# Editing a minibinder against a bacterial nuclear transport factor 2 family protein

Target, a bacterial nuclear transport factor 2 family protein: MNRYFAALDQKQFDETTMAGVFVPEGRIRRPNDAVTVGPKEIGESHARSLGRFRATQHLTSGFIVTVAGDHTSATFRANLVAIHMWAEGHGDPSVHPNDNDFAAGGVLTGRVVRTDAGWRIAEIAMKPAWRTGVGFQEMLQSRSQSQRPGCVTAGTNRTAGPGSGSRRSPSSRPGSPPTRRRR

Starting 65-residue binder: SLNLTEEELRQLAEFVRKEAKKYGMTYEEFLESPDFYDFLYFQGLDPESPEEFKELKERLKKLRQ

Modelled complex:
Amino acid sequence: MNRYFAALDQKQFDETTMAGVFVPEGRIRRPNDAVTVGPKEIGESHARSLGRFRATQHLTSGFIVTVAGDHTSATFRANLVAIHMWAEGHGDPSVHPNDNDFAAGGVLTGRVVRTDAGWRIAEIAMKPAWRTGVGFQEMLQSRSQSQRPGCVTAGTNRTAGPGSGSRRSPSSRPGSPPTRRRR
Amino acid sequence: SLNLTEEELRQLAEFVRKEAKKYGMTYEEFLESPDFYDFLYFQGLDPESPEEFKELKERLKKLRQ
């Protein structure tokens, strides 16, 4: 388990690295039952999704592990809290880069199997429970220029003018030249 | 829940088109892929139920170009 999240946080998404974590038919299941299968596709999927962050940190705790009677497989459950720092050109460019983040938490479940090379993930799934921070709707609000009257800078950790909280909106508009189309 | 205005939905469709093109997928291929769920999740738009997910997908299909 820890090798998987360490690889993700170090942006090691190549097929060889993923094959050291997953079995060849290993799966990532989403809450809508969409599935990515196999180390190659899993690595490519993670590269697509996590490439938008300059840093991530996946923290797990509260493991409950049930080992099969023949000791060849186990199921697990754990808490996950993941911190994501949006890369340049992503999230909300109107806030300080250290405020351009979000955290998400939920419950991991899955199954591991024993191989000649050690334990490998056969399936992993996450059920989201909560989220805070910068997302799509915050970015749209920044792009609309419909900021609160009199506010020049709108940071959740606050500069002048906005309300309290950690919720400063992300830019939905590319603040950087390499972003999506300009409108 | 996903209470997007029509304008927000149009802007979401634009992001979806850009994301699909970035990965060499058609708009519809992306909407049917696991990458679509991941995209929604990381943007803070993950549906609360399978029904909401299906409704959002159908609304986006109507904005296909």

All structures and binding changes here came from a prediction model, and none was measured.

## 1. Position 12

The variant with arginine in place of Leu12 was predicted to bind about as well as the starting design, which remained the reference. Leu12, in the binder's first helix, had rested against target Phe136, whereas arginine found no stable partner. The binder shifted and lost nearby packing, but its Asp46 gained a salt bridge to target Arg131, which may have compensated.

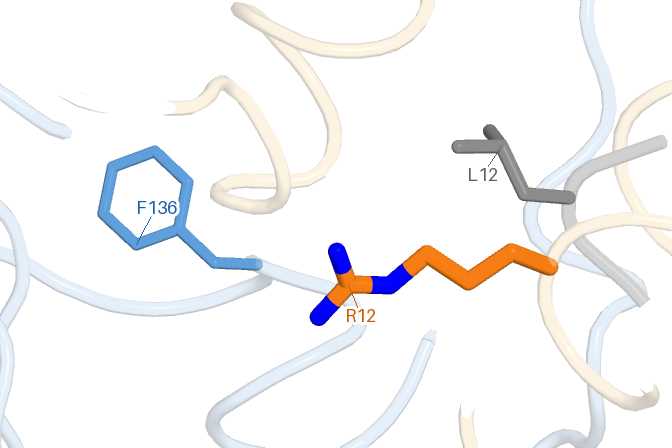
Arginine in place of Leu12 near target Phe136, with the old side chain gray, the new one orange and target residues blue. Only one of the repeated predictions is pictured each time, with dashes for its possible hydrogen bonds; some don't hold up in repeat predictions, and the text doesn't count them.

## 2. Positions 19 and 43

In our computational screen, asparagine in place of both Glu19 and Gln43 was predicted to weaken binding, and the pair was dropped. Glu19, in the first helix, had formed a salt bridge with target Arg52, and Gln43, in the third, a backbone-to-backbone hydrogen bond with target Phe136. Asparagine is shorter than either and cannot form a salt bridge. However, the variant could not be placed reliably, and neither edit could be blamed alone.

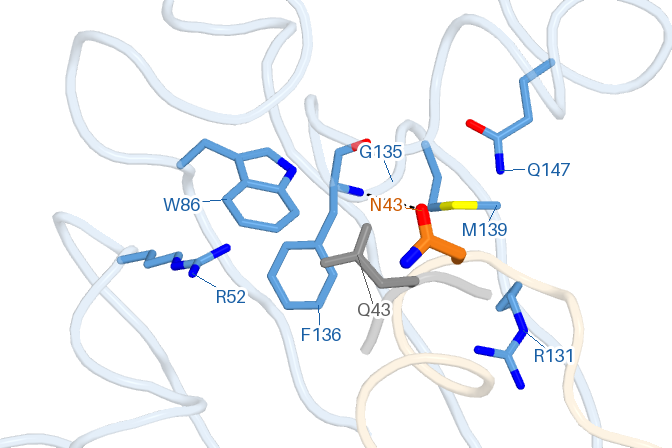
Asparagine in place of Gln43, with target Trp86, Arg131 and Phe136.

## 3. Positions 15 and 38

With methionine in place of Phe15 and glutamate in place of Asp38, the model indicated a weaker interface, so neither was kept. Phe15 had lain against target Phe136 and Met139, while Asp38, in the third helix, had paired with target Arg30. Losing the ring or lengthening the acid could each have disturbed the fit, but the modelled complex was too uncertain to tell.

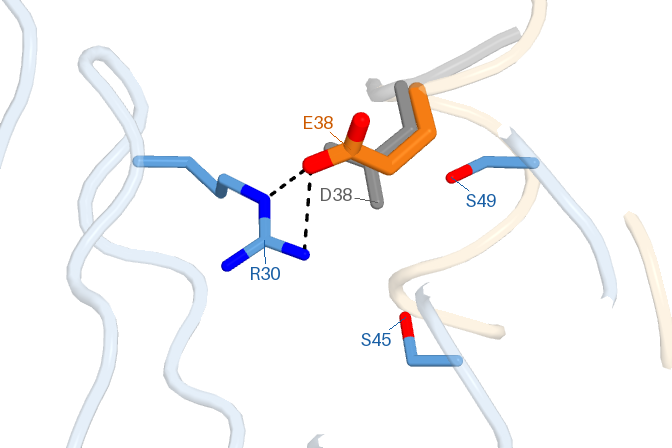
Glutamate in place of Asp38, with target Arg30, Ser45 and Ser49.

## 4. Position 53

Isoleucine in place of the binder's Phe53 was evaluated next, and predicted binding was about as tight as before. Both side chains touched target Asn32 from the fourth helix, suggesting that this contact did not need a ring. The binder shifted and added contacts elsewhere without clear benefit, and the reference stood.

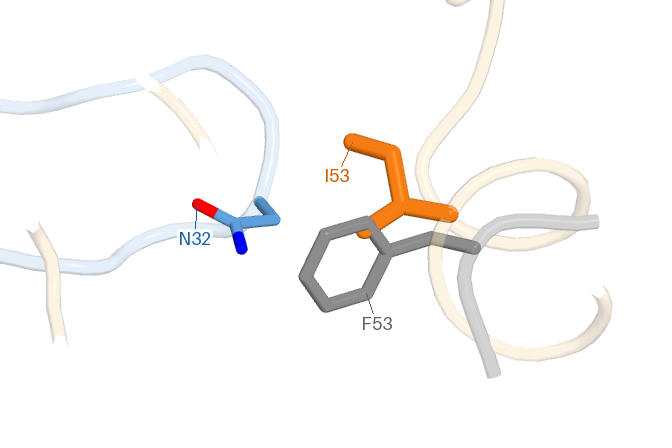
Isoleucine in place of binder Phe53, beside target Asn32.

## 5. Position 42

With histidine in place of Phe42, the modelled complex seemed more tightly bound, and this became the reference. Phe42, in the third helix, had sat among target Ser49, Leu50, Phe53, His84 and Phe102. Histidine gave up Leu50 and His84, kept the backbone hydrogen bond to target Arg131 and added a hydrogen bond to target Arg52. A polar ring plausibly suited this partly aromatic, partly polar pocket. The binder also shifted, bringing its Asp35 to target Ser45 and its Phe39 to target Arg52.

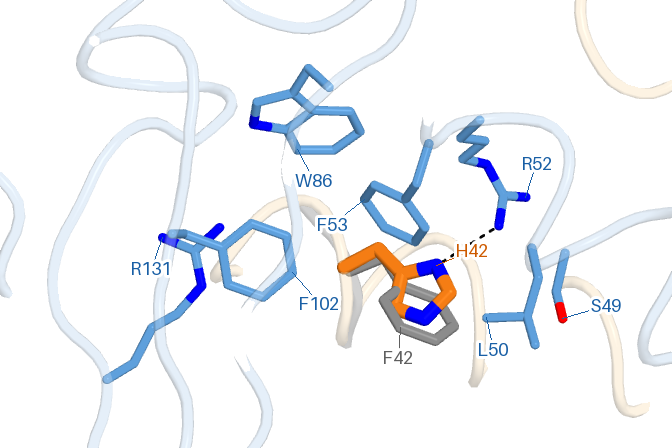
Histidine in place of Phe42, among target Ser49, Arg52, Phe53 and Phe102.

## 6. Position 12

The variant with glutamine in place of Leu12 was predicted to be a poorer binder and was set aside. Glutamine touched target Met139 instead of Phe136, and as the binder moved, its Phe15 also left Phe136. Weaker hydrophobic packing may have mattered, but arginine had lost the same Phe136 contacts in step 1 without penalty, so this was at most a partial explanation.

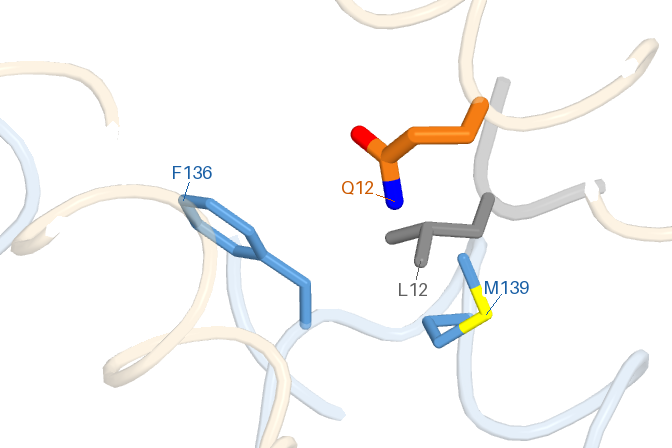
Glutamine in place of Leu12, with target Phe136 and Met139.

## 7. Position 42

In our screen, arginine in place of His42 was predicted to weaken binding greatly, and histidine stayed. No dependable binding arrangement emerged. Histidine had fitted against the target's aromatic rings while hydrogen bonding to Arg52, and a long, positive side chain was presumably ill suited to that spot.

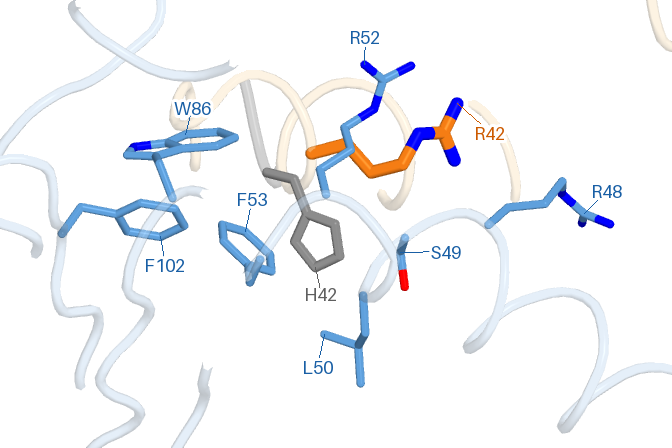
Arginine in place of His42, with target Ser49, Arg52, Phe53 and Phe102.

## 8. Position 53

The model indicated that tyrosine in place of the binder's Phe53 strengthened the interface, and the edit was carried forward. Tyrosine kept the packing on target Asn32 and added a hydrogen bond to it. Neither phenylalanine nor isoleucine has a hydroxyl to offer that amide, which probably explained the gain.

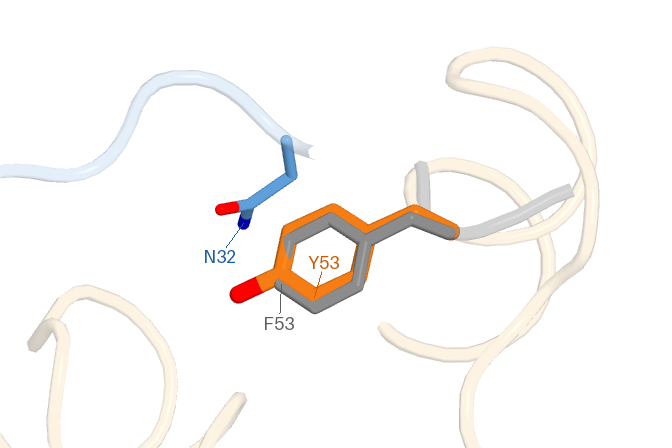
Tyrosine in place of binder Phe53, beside target Asn32.

## 9. Position 42

Evaluating glutamate in place of His42 gave a far looser predicted binder, which was discarded. Glutamate kept histidine's packing partners and even formed a salt bridge with target Arg52, so its contacts did not explain the drop. One possibility was that the salt bridge could not repay the cost of losing a ring and burying a charge beside target Phe53 and Phe102.

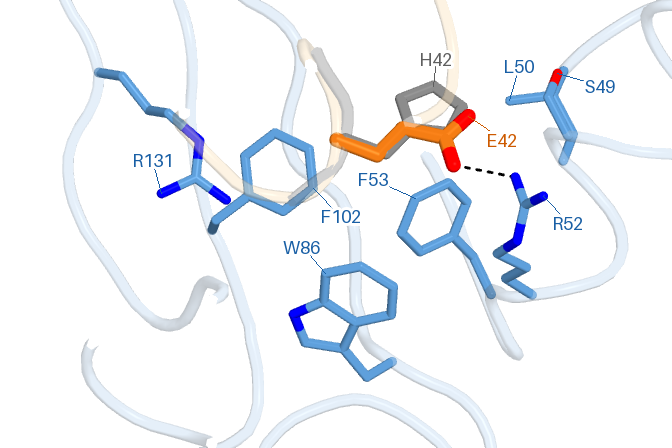
Glutamate in place of His42, with target Arg52, Phe53 and Phe102.

## 10. Positions 11 and 43

With tyrosine in place of Gln11 and methionine in place of Gln43, the modelled complex seemed about as tightly bound, and the reference was unchanged. In the first helix, tyrosine traded a hydrogen bond to target Arg143 for packing on Arg143 and Phe136, while still touching Leu140. Methionine exchanged target Trp86 for Met139 and retained the backbone bond to Phe136, which needs no particular side chain. Gains and losses may have balanced.

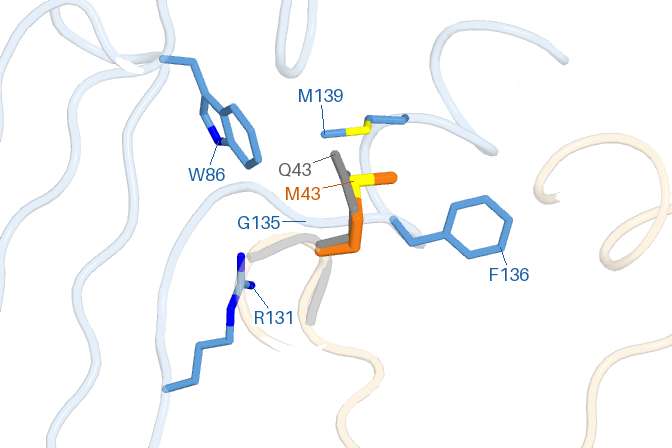
Methionine in place of Gln43, with target Trp86, Phe136 and Met139.

## 11. Position 37

The variant with glutamate in place of Tyr37 was predicted to match the reference and was not adopted. Tyr37, in the third helix, had covered target Arg30, Pro31 and Asn32. Glutamate left Pro31 and hydrogen bonded to the Asn32 side chain and the backbones of Asn32 and Ala34. The binder shifted, and its Tyr53 lost the hydrogen bond to Asn32, perhaps offsetting these additions.

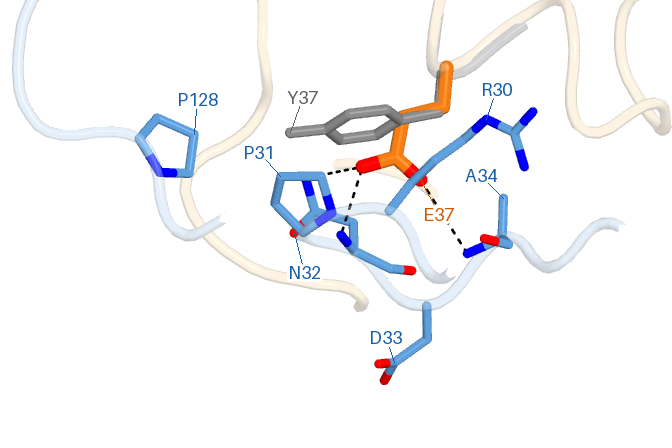
Glutamate in place of Tyr37, with target Arg30, Pro31, Asn32 and Ala34.

## 12. Position 42

Our screen predicted that glutamine in place of His42 would weaken binding, so the reference held. Glutamine reproduced histidine's contacts and added a hydrogen bond to the backbone of target Ser49. The penalty was smaller than with either charged residue, suggesting that neutrality helped but that a flexible amide could not replace a flat ring.

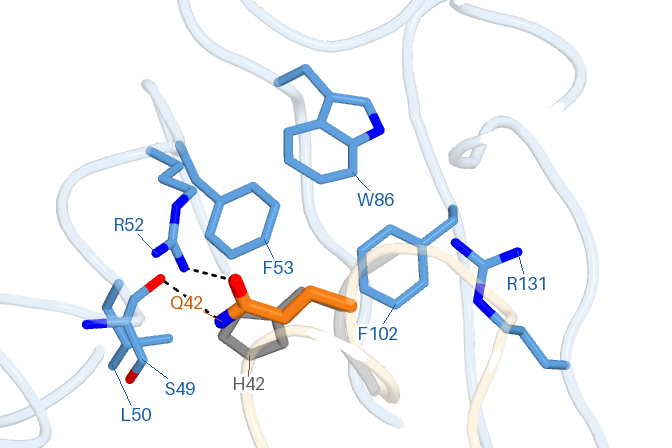
Glutamine in place of His42, with target Ser49, Arg52, Phe53 and Phe102.

## 13. Position 42

Arginine in place of His42, now in the binder carrying Tyr53, made the modelled interface much weaker and was again rejected. This time its position could be modelled. Arginine hydrogen bonded to target Ser49 and touched Trp86, but left Phe102 and put its positive charge near Arg52. The binder shifted, consistent with the charge mismatch suspected in step 7.

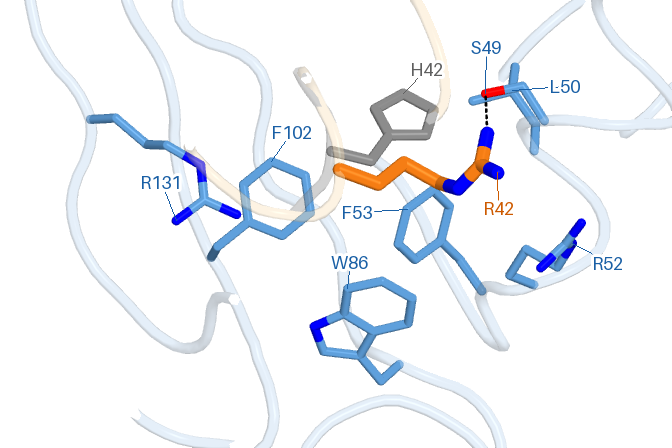
Arginine in place of His42, with target Ser49, Arg52, Phe53 and Trp86.

## 14. Positions 37 and 46

Glutamate in place of both Tyr37 and Asp46 gave a far tighter predicted binder, which became the reference. Glu37 again bonded to the backbones of target Asn32 and Ala34. Asp46, in a binder loop, had only grazed target Pro128, whereas the longer Glu46 reached Pro31 and hydrogen bonded to Asn32, although binder Tyr53 lost its own bond there. Since Glu37 alone had made little difference, Glu46 appeared important, either by itself or in partnership. It was never tested alone.

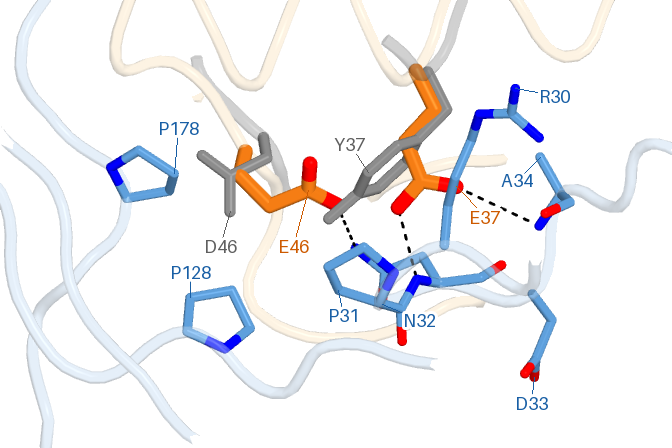
Glutamate in place of Tyr37 and Asp46, with target Arg30, Pro31, Asn32, Ala34 and Pro128.

## 15. Position 15

With leucine in place of Phe15, the modelled complex seemed more loosely bound, and phenylalanine was retained. Leucine still touched target Phe136 but no longer reached Met139, and binder Pro34 and Asp38 each lost a contact with target Arg30. The broad ring probably covered this hydrophobic patch better.

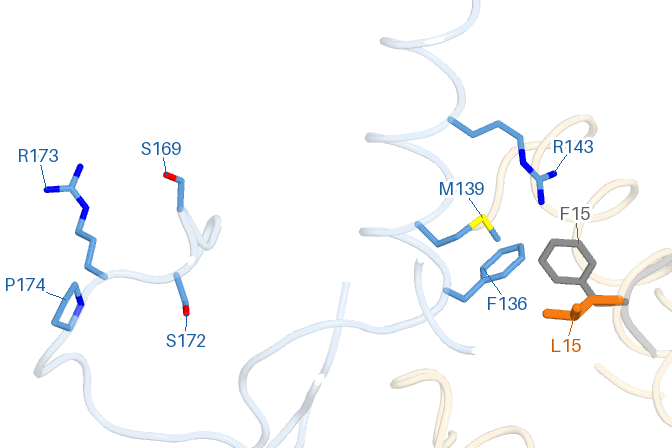
Leucine in place of Phe15, with target Phe136, Met139 and Arg143.

## What the predictions favored

The best design came from step 14. It carried Glu37, His42, Glu46 and Tyr53 and was predicted to bind far better than the start.

Final binder: SLNLTEEELRQLAEFVRKEAKKYGMTYEEFLESPDFEDFLYHQGLEPESPEEYKELKERLKKLRQ

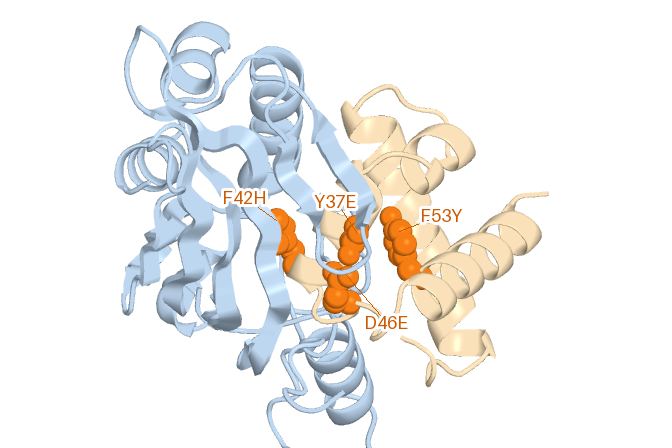
The final complex, with the target pale blue, the binder pale orange and the changed side chains as orange spheres.

The predictions favored a polar, largely uncharged ring at binder position 42, against target Phe53 and Phe102 and within hydrogen-bonding reach of Arg52. They also favored hydrogen-bonding side chains around target Asn32: glutamates at 37 and 46 together, and tyrosine at 53, though its hydrogen bond did not persist.

Target Phe136 and Met139 were best served by phenylalanine at binder position 15, with Leu12 alongside on Phe136. Binder Glu19, Asp35 and Asp38 paired with target Arg52, Arg48 and Arg30 respectively, although none was tested alone. Positions 11 and 43 tolerated a joint change to more hydrophobic residues.

The predictions argued most strongly against either charge at position 42, and also against glutamine at 42 or 12 and leucine at 15. An extra hydrogen bond or salt bridge did not by itself ensure tighter predicted binding.